Client: The site on this orotate phosphoribosyltransferase mixes charged side chains, threonine-rich loops and exposed hydrophobic groups. How does a helical minibinder satisfy such a patchwork?

Consultant: It has to cover the nonpolar surfaces while giving any polar group it buries a partner to replace water. All the structures here are computed, as is the direction of each change in binding, and no measurement confirms them.

Client: The target sequence is: MSEGVDRLLQLALEKGALKYGDFTLTSGKKSTYYFDGRLLSLDPEGAYLISQSLLPVLRQAGVEAVGGPTLGADPIVASIALASHINETPIPAFIVRKEAKSHGTGQGVEGPLKAGSKVAIIDDTCTTGGSLFQAIEAAEEAGCTVVKVVAVLDRQEGGGQEIRGRGYDFIALMEANPDGKIQVAAAFL

The starting binder, 66 residues long, is: VNQFDELRLHLDSDEGILRLAQAVIDTAKKKDADEGYEIINDALWGVTEAQKDAFFRHANAIADAQ

Modelled complex:
């Protein structure tokens, strides 16, 4: 399990999805790294590694559908749906839109999602958790139970702690550490 | 739809990259952190590593001047 995520971290550096340096990012804040998860999730090996690492976790949790906020989640949940078919353990995917109506006043969910389902909510990056919370709310308004919340990268900027504080089971594949480096997250050690 | 499509046509010059960096930083700083990262990532999608390096050199200079 950790060998697949070790390779994913190596691949992130190889493909430029992860780059160390001195970066000005959101609101003028500096960071020791740059990360674009789509360079992993749209990469053939990256999609394979992400889906293979997550599929056993989702099966163990009894997940019946997997979804997340567009656009970062879209290739991830599609890859999981494909992998689940290949493994003969089907988990369909859904997409959550980030439109104003998706904030509990309109339809935000696209795909084959049934009320009463146990679902996982996935995104490529968790910073403050806002996108994940919006997708969690959309799934719960659709009548589903969120049994797992996942990020490919947890930036350790408070989002994961807030998600757990609300009672959700949150994991990541990779996480930022206090030294400003990205490492394999605890759940995959 | 990438709101920076027009600016992205001029990345073969340092001035073009600077203009992109200014526009991206101005836009991203008005958003929460999750959304701001998406805006930066969308602006840099498909660019070369050299263009990305130049973008962040400019973005750092812009931030330091403010």
């Amino acid at each position: 399990m950790s060998e697949g995520v070790d390779r994913l971290l190596q691949l992130a550096l190889e493909k430029g999805a992860l780059k160390y340096g001195d970066f000005t990012l959101t609101s003028g804040k500096k960071s020791t790294y740059y990360f674009d998860g789509r360079l992993l999730s749209l990469d053939p090996e990256g999609a394979y590694l992400i889906s293979q690492s997550l599929l056993p976790v989702l099966r163990q949790a009894g997940v019946e559908a997997v979804g997340g906020p567009t656009l970062g989640a879209d290739p991830i949940v599609a890859s999981i749906a494909l992998a689940s078919h290949i493994n003969e353990t089907p988990i369909p995917a859904f997409i959550v839109r980030k439109e104003a109506k998706s904030h509990g006043t309109g339809q935000g969910v696209e795909g084959p999602l049934k009320a009463g389902s146990k679902v996982a909510i996935i995104d490529d990056t968790c910073t403050t958790g806002g996108s994940l919370f919006q997708a969690i709310e959309a799934a719960e308004e659709a009548g589903c139970t969120v049994v797992k919340v996942v990020a490919v990268l947890d930036r350790q900027e408070g989002g994961g702690q807030e998600i757990r504080g609300r009672g959700y089971d949150f994991i990541a594949l990779m996480e930022a550490n206090p030294d400003g480096k990205i490492q394999v997250a605890a759940a995959f050690l | 739809v990438n709101q920076f499509d027009e600016l992205r046509l001029h990345l073969d010059s340092d001035e073009g990259i600077l203009r992109l960096a200014q526009a991206v930083i101005d836009t991203a700083k008005k958003k929460d952190a999750d959304e701001g990262y998406e805006i930066i990532n969308d602006a840099l999608w498909g660019v070369t590593e050299a263009q990305k390096d130049a973008f962040f050199r400019h973005a750092n200079a812009i931030a330091d001047a403010q």

What does Y37E do? The binder's Y37, in helix 3, lies against target L25, T26, T127 and R155, and hydrogen-bonds to R155.

Consultant: The modelled interface holds about level. Glutamate loses L25 but keeps T26, forms a salt bridge with R155 and hydrogen-bonds to T127, while binder D34 loses a hydrogen bond to T127. The charge pair may offset the missing ring. The start remains the running best.

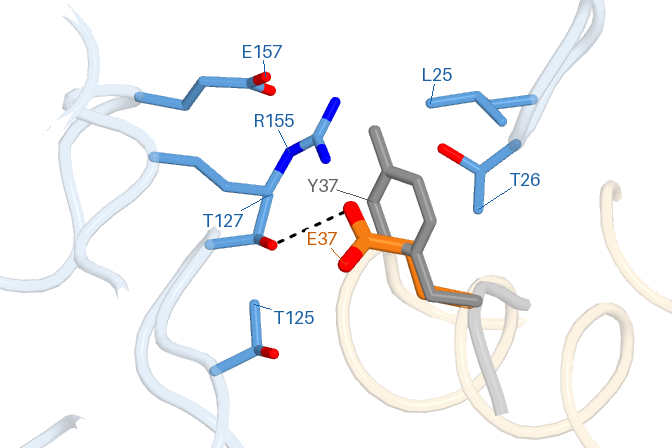
Y37E near target L25, T26, T127 and R155, with the old side chain gray, the new one orange and target residues blue. In every panel, a dashed line is a polar contact in that particular model; the text goes by what most predictions agree on, which may be fewer bonds.

Client: And L44I? That helix 3 leucine rests against target Y34.

Consultant: Little change in affinity is expected, so the edit is not kept. Isoleucine also reaches Y34, although binder Y37 slips off target T26 and T127. One aliphatic side chain seems to serve as well as the other.

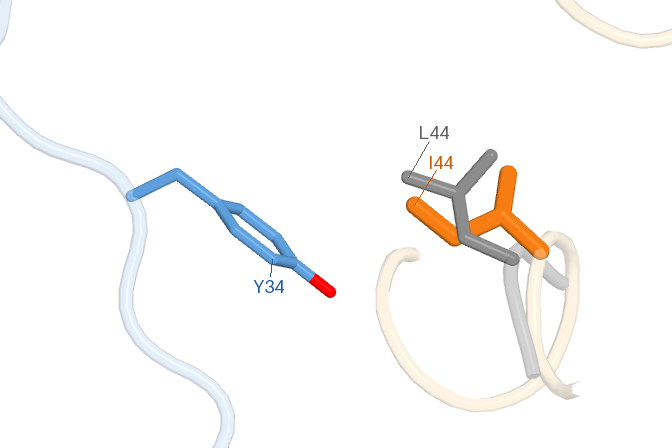
L44I beside target Y34.

Client: W45, in the loop after helix 3, covers target R38, L39 and L42. What about W45R?

Consultant: The variant is about equal by the score and is set aside. Arginine leaves both leucines and forms a salt bridge with target D36, but sits against the like-charged R38, which loses its hydrogen bond to binder N41's backbone. Gains and losses plausibly cancel.

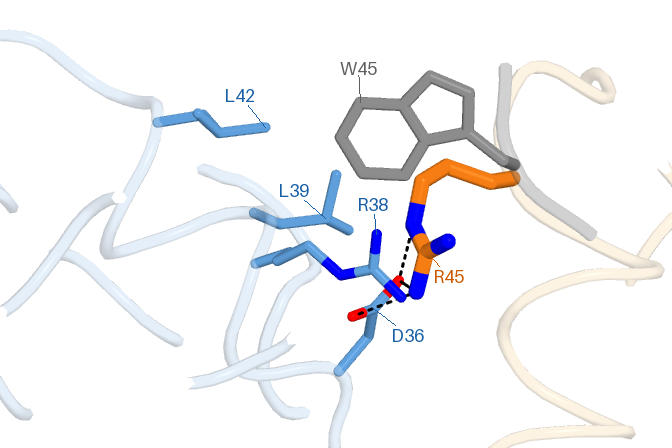
W45R with target D36, R38, L39 and L42.

Client: E38D shortens a helix 3 acid that pairs with target K98 and lies near target D123.

Consultant: The complex is predicted to be about as stable as before. Aspartate makes no lasting contact with the target, so losing the attraction to K98 may be balanced by escaping repulsion from D123. E38 stays.

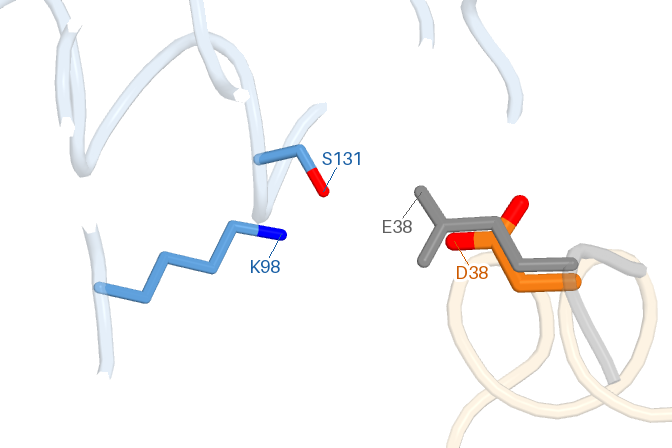
E38D with target K98 and S131.

Client: What about S13T, at a binder loop position with no regular target contact?

Consultant: It makes no real difference to the modelled interface and is dropped. Threonine does not engage the target either. Binder K29 loses touch with target S27, apparently at little cost.

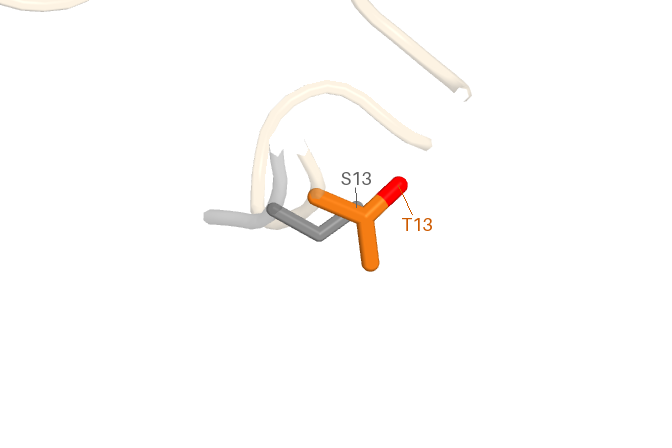
S13T, with no target residue near enough to show.

Client: Suppose L44V shrinks the leucine that meets target Y34?

Consultant: Predicted affinity is essentially unchanged, and leucine stays. Valine only grazes Y34, while binder W45 picks up target D36. This suggests that close packing from position 44 contributes little.

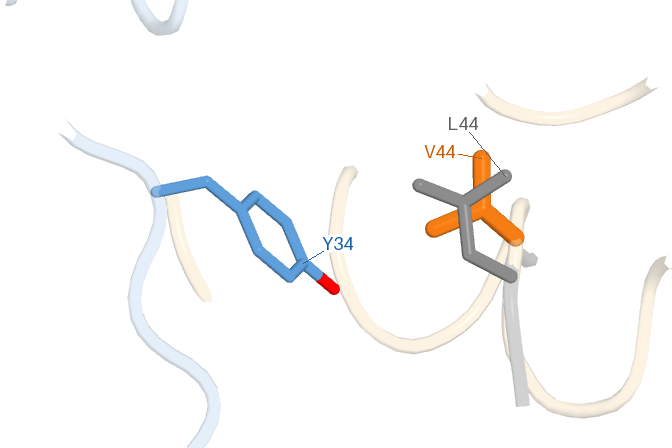
L44V next to target Y34.

Client: And L44Y, putting an aromatic ring at that same contact with Y34?

Consultant: That is predicted to destabilize the complex, so it is discarded. The variant has no reliable modelled pose, so its contacts cannot be read. Since isoleucine and valine are tolerated, tyrosine may simply be too bulky.

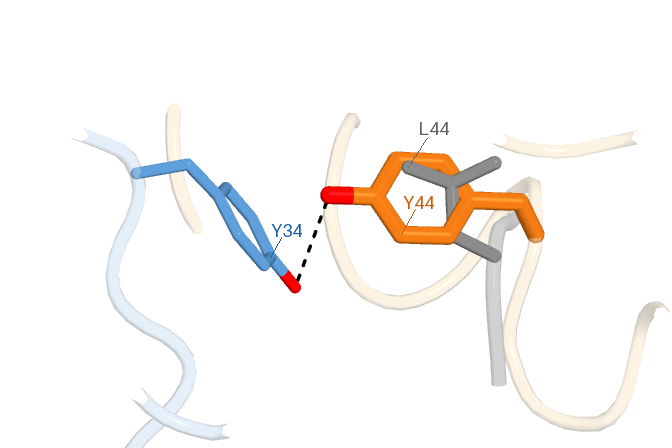
L44Y alongside target Y34.

Client: In helix 4, K52 leans on target Y34. How does K52F fare?

Consultant: The modelled interface improves, and this becomes the running best. Phenylalanine contacts target K19, F23 and Y34. The salt bridges from binder E49 and D53 to K19 disappear, as does K29's contact with target S27. A ring nestled among two aromatics and a lysine's hydrocarbon chain appears to be worth more than those charge pairs, which water often weakens at a protein surface.

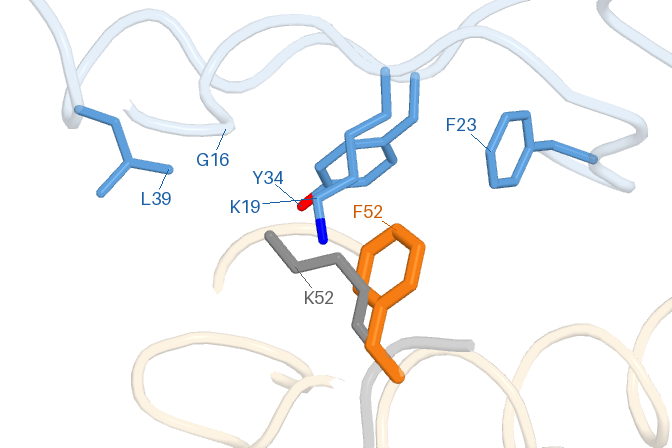
K52F among target K19, F23, Y34 and L39.

Client: With F52 in place, what about A28I? That helix 2 alanine has no persistent contact with the target.

Consultant: A28I is expected to enhance affinity and joins the running best. Isoleucine reaches target T26, and other contacts appear: binder I25 with target T24, Y37 with target E157, and N60 with target K30. Binder D34 gives up hydrogen bonds to the backbone of T127 and G129. The larger side chain probably fills a gap and settles the binder against the target loop carrying T24 and T26.

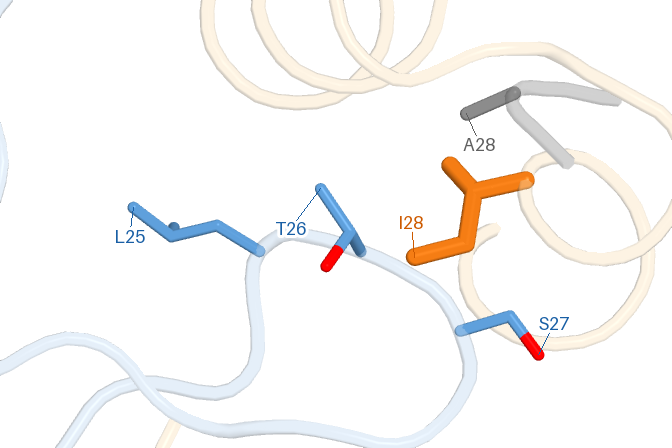
A28I facing target L25, T26 and S27.

Client: Consider I40G/E49D/F52K. I40 in helix 3 touches target L25, E49 in helix 4 just brushes target K19, and F52 sits among K19, F23 and Y34.

Consultant: The modelled interface deteriorates sharply, and none of these edits is kept. G40 and D49 have no steady partners, and K52 retains only Y34. Binder D53 regains its salt bridge with K19, but I25 loses target T24 and Y37 loses its packing on E157. Undoing the phenylalanine probably contributes, given the earlier comparison at 52, and glycine both removes packing and tends to weaken helices. The loss cannot be apportioned among the three.

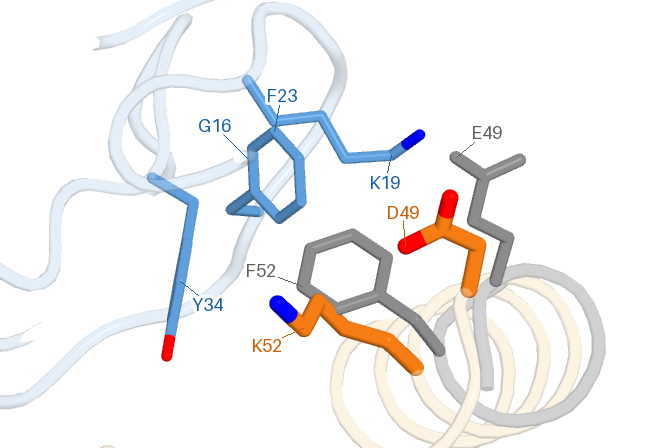
The F52K and E49D edits near target K19, F23 and Y34.

Client: F56 in helix 4 contacts target F23, L25 and Y34. What happens with F56M?

Consultant: By the score, the two are much alike, so F56 stays. Methionine reaches the same three residues. The position seems to need hydrophobic bulk, which a flexible chain can supply as well as a ring.

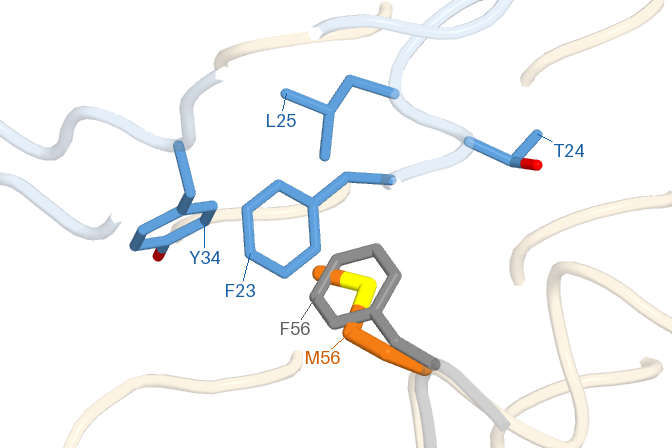
F56M with target F23, T24, L25 and Y34.

Client: What does Y37E do on the current running best? Here the tyrosine touches target L25, T26, T127, R155 and E157, and hydrogen-bonds to the last two.

Consultant: This time it is expected to reduce affinity, and Y37 is retained. Glutamate again pairs with R155 and hydrogen-bonds to T127, but loses L25, T26 and E157. Binder I25 also leaves target T24, though A33 gains T127 and D34 recovers its bonds to the target backbone. The tyrosine likely has more to lose now that it engages E157, an acid that would tend to repel glutamate. An edit that is neutral in one background can be costly in another.

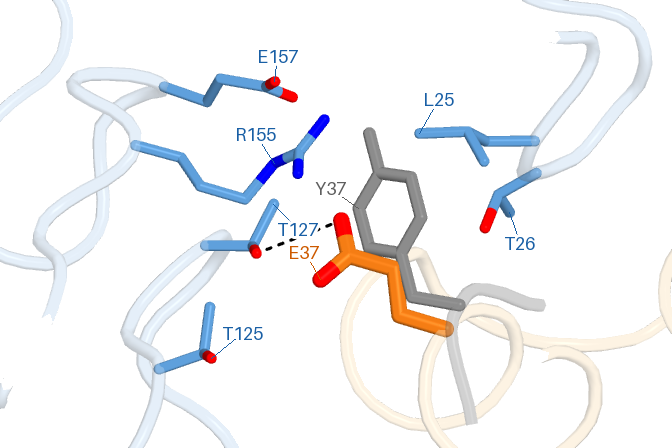
Y37E with target L25, T26, T127, R155 and E157.

Client: And S13T in this background, where the serine still has no target partner?

Consultant: Predicted stability again hardly moves, and the serine stays. Threonine finds no partner either, consistent with a loop position outside the interface.

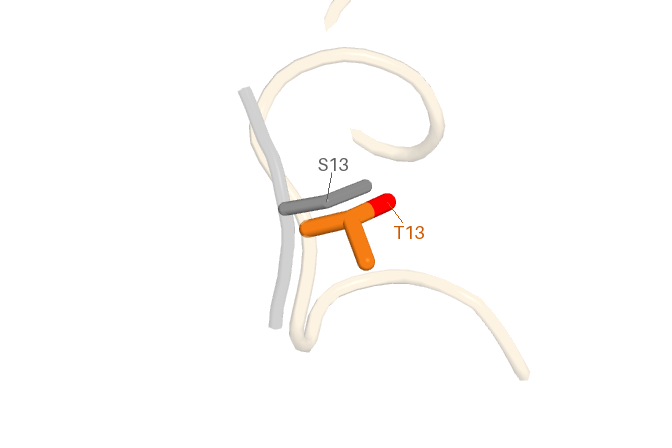
S13T, with no target residue in drawing range.

Client: How about I40A alone, trimming the side chain that lies on target L25?

Consultant: That variant is inferior by the score and is not carried forward. Alanine makes only glancing contact with L25 and Y34. Binder I28 shifts from target T26 to L25, Y37 loses T26, and I25 loses target T24, while D34 regains its bonds to the backbone of T127 and G129. Alanine suits helices well, so missing bulk is the likelier cause: I40 seems to support the packing along this whole target loop.

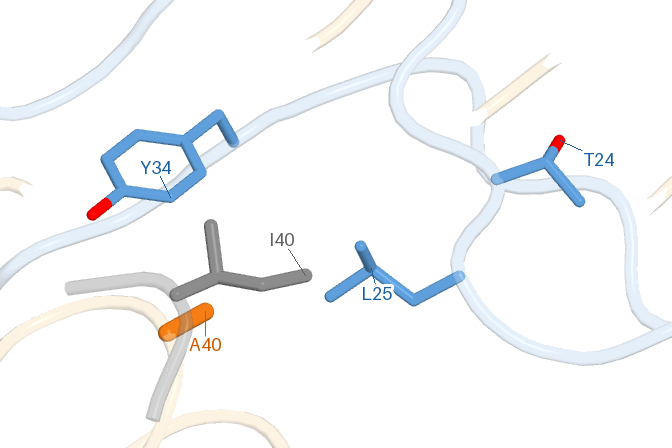
I40A near target T24, L25 and Y34.

Client: What about V1M/L9K/F55Y? These sit at the binder's N-terminus, in helix 1 and in helix 4, and none has a steady target contact.

Consultant: Together they are predicted to stabilize the complex, giving a new running best. The new side chains also stay clear of the target, so the contacts do not explain the gain. An effect on the binder's own fold is possible, but no single edit can be credited.

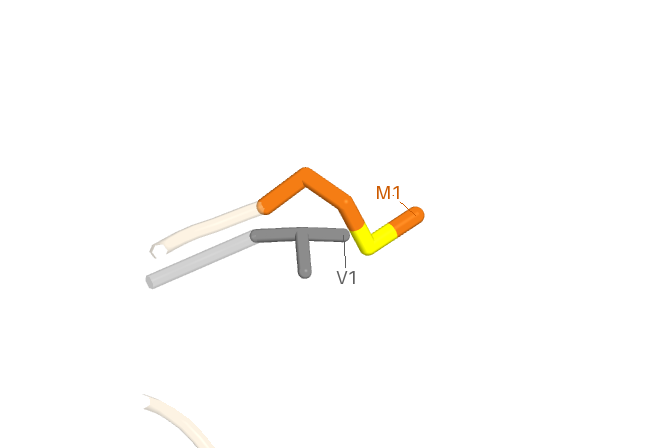
V1M, with no target residue close enough to appear.

Client: Which design comes out best overall?

Consultant: That one, carrying V1M/L9K/A28I/K52F/F55Y. It is far superior to the start by the score, and its interface is predicted with confidence.

Its sequence is: MNQFDELRKHLDSDEGILRLAQAVIDTIKKKDADEGYEIINDALWGVTEAQFDAYFRHANAIADAQ

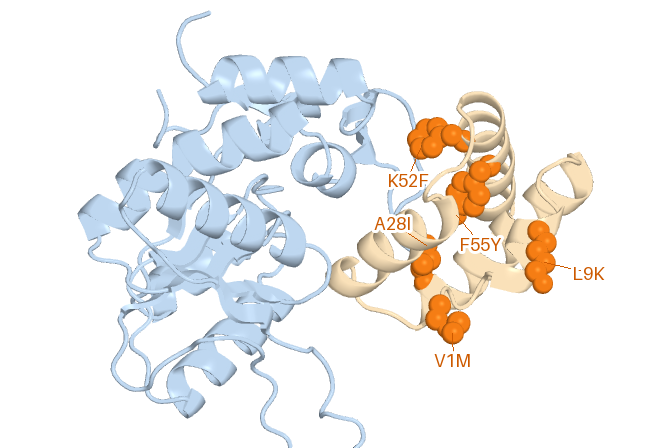
The final complex, with the target pale blue, the binder pale orange and side chains that differ from the start as orange spheres.

Client: So what does this target want from a binder?

Consultant: The predictions favor hydrophobic coverage of target F23, L25, T26 and Y34. On the binder, that means an aromatic ring at 52, phenylalanine or methionine at 56, and isoleucine rather than alanine at 28 and 40. At 37 they favor tyrosine, whose ring packs while its hydroxyl can bond to target R155 and E157.

Around these, the model keeps polar links from binder D34 to target T128 and G130, N41 to target Y34 and F35, D42 to target R38, N60 to target D22 and T24, and D64 to target K30. No variant edits those positions, so their individual worth is unknown. Binder positions 13, 38 and 45 tolerate the replacements tried, and 44 accepts leucine, isoleucine or valine.

The predictions argue against tyrosine at 44, a small residue at 40, glutamate at 37 once that position engages E157, and giving up the ring at 52 to preserve salt bridges with target K19.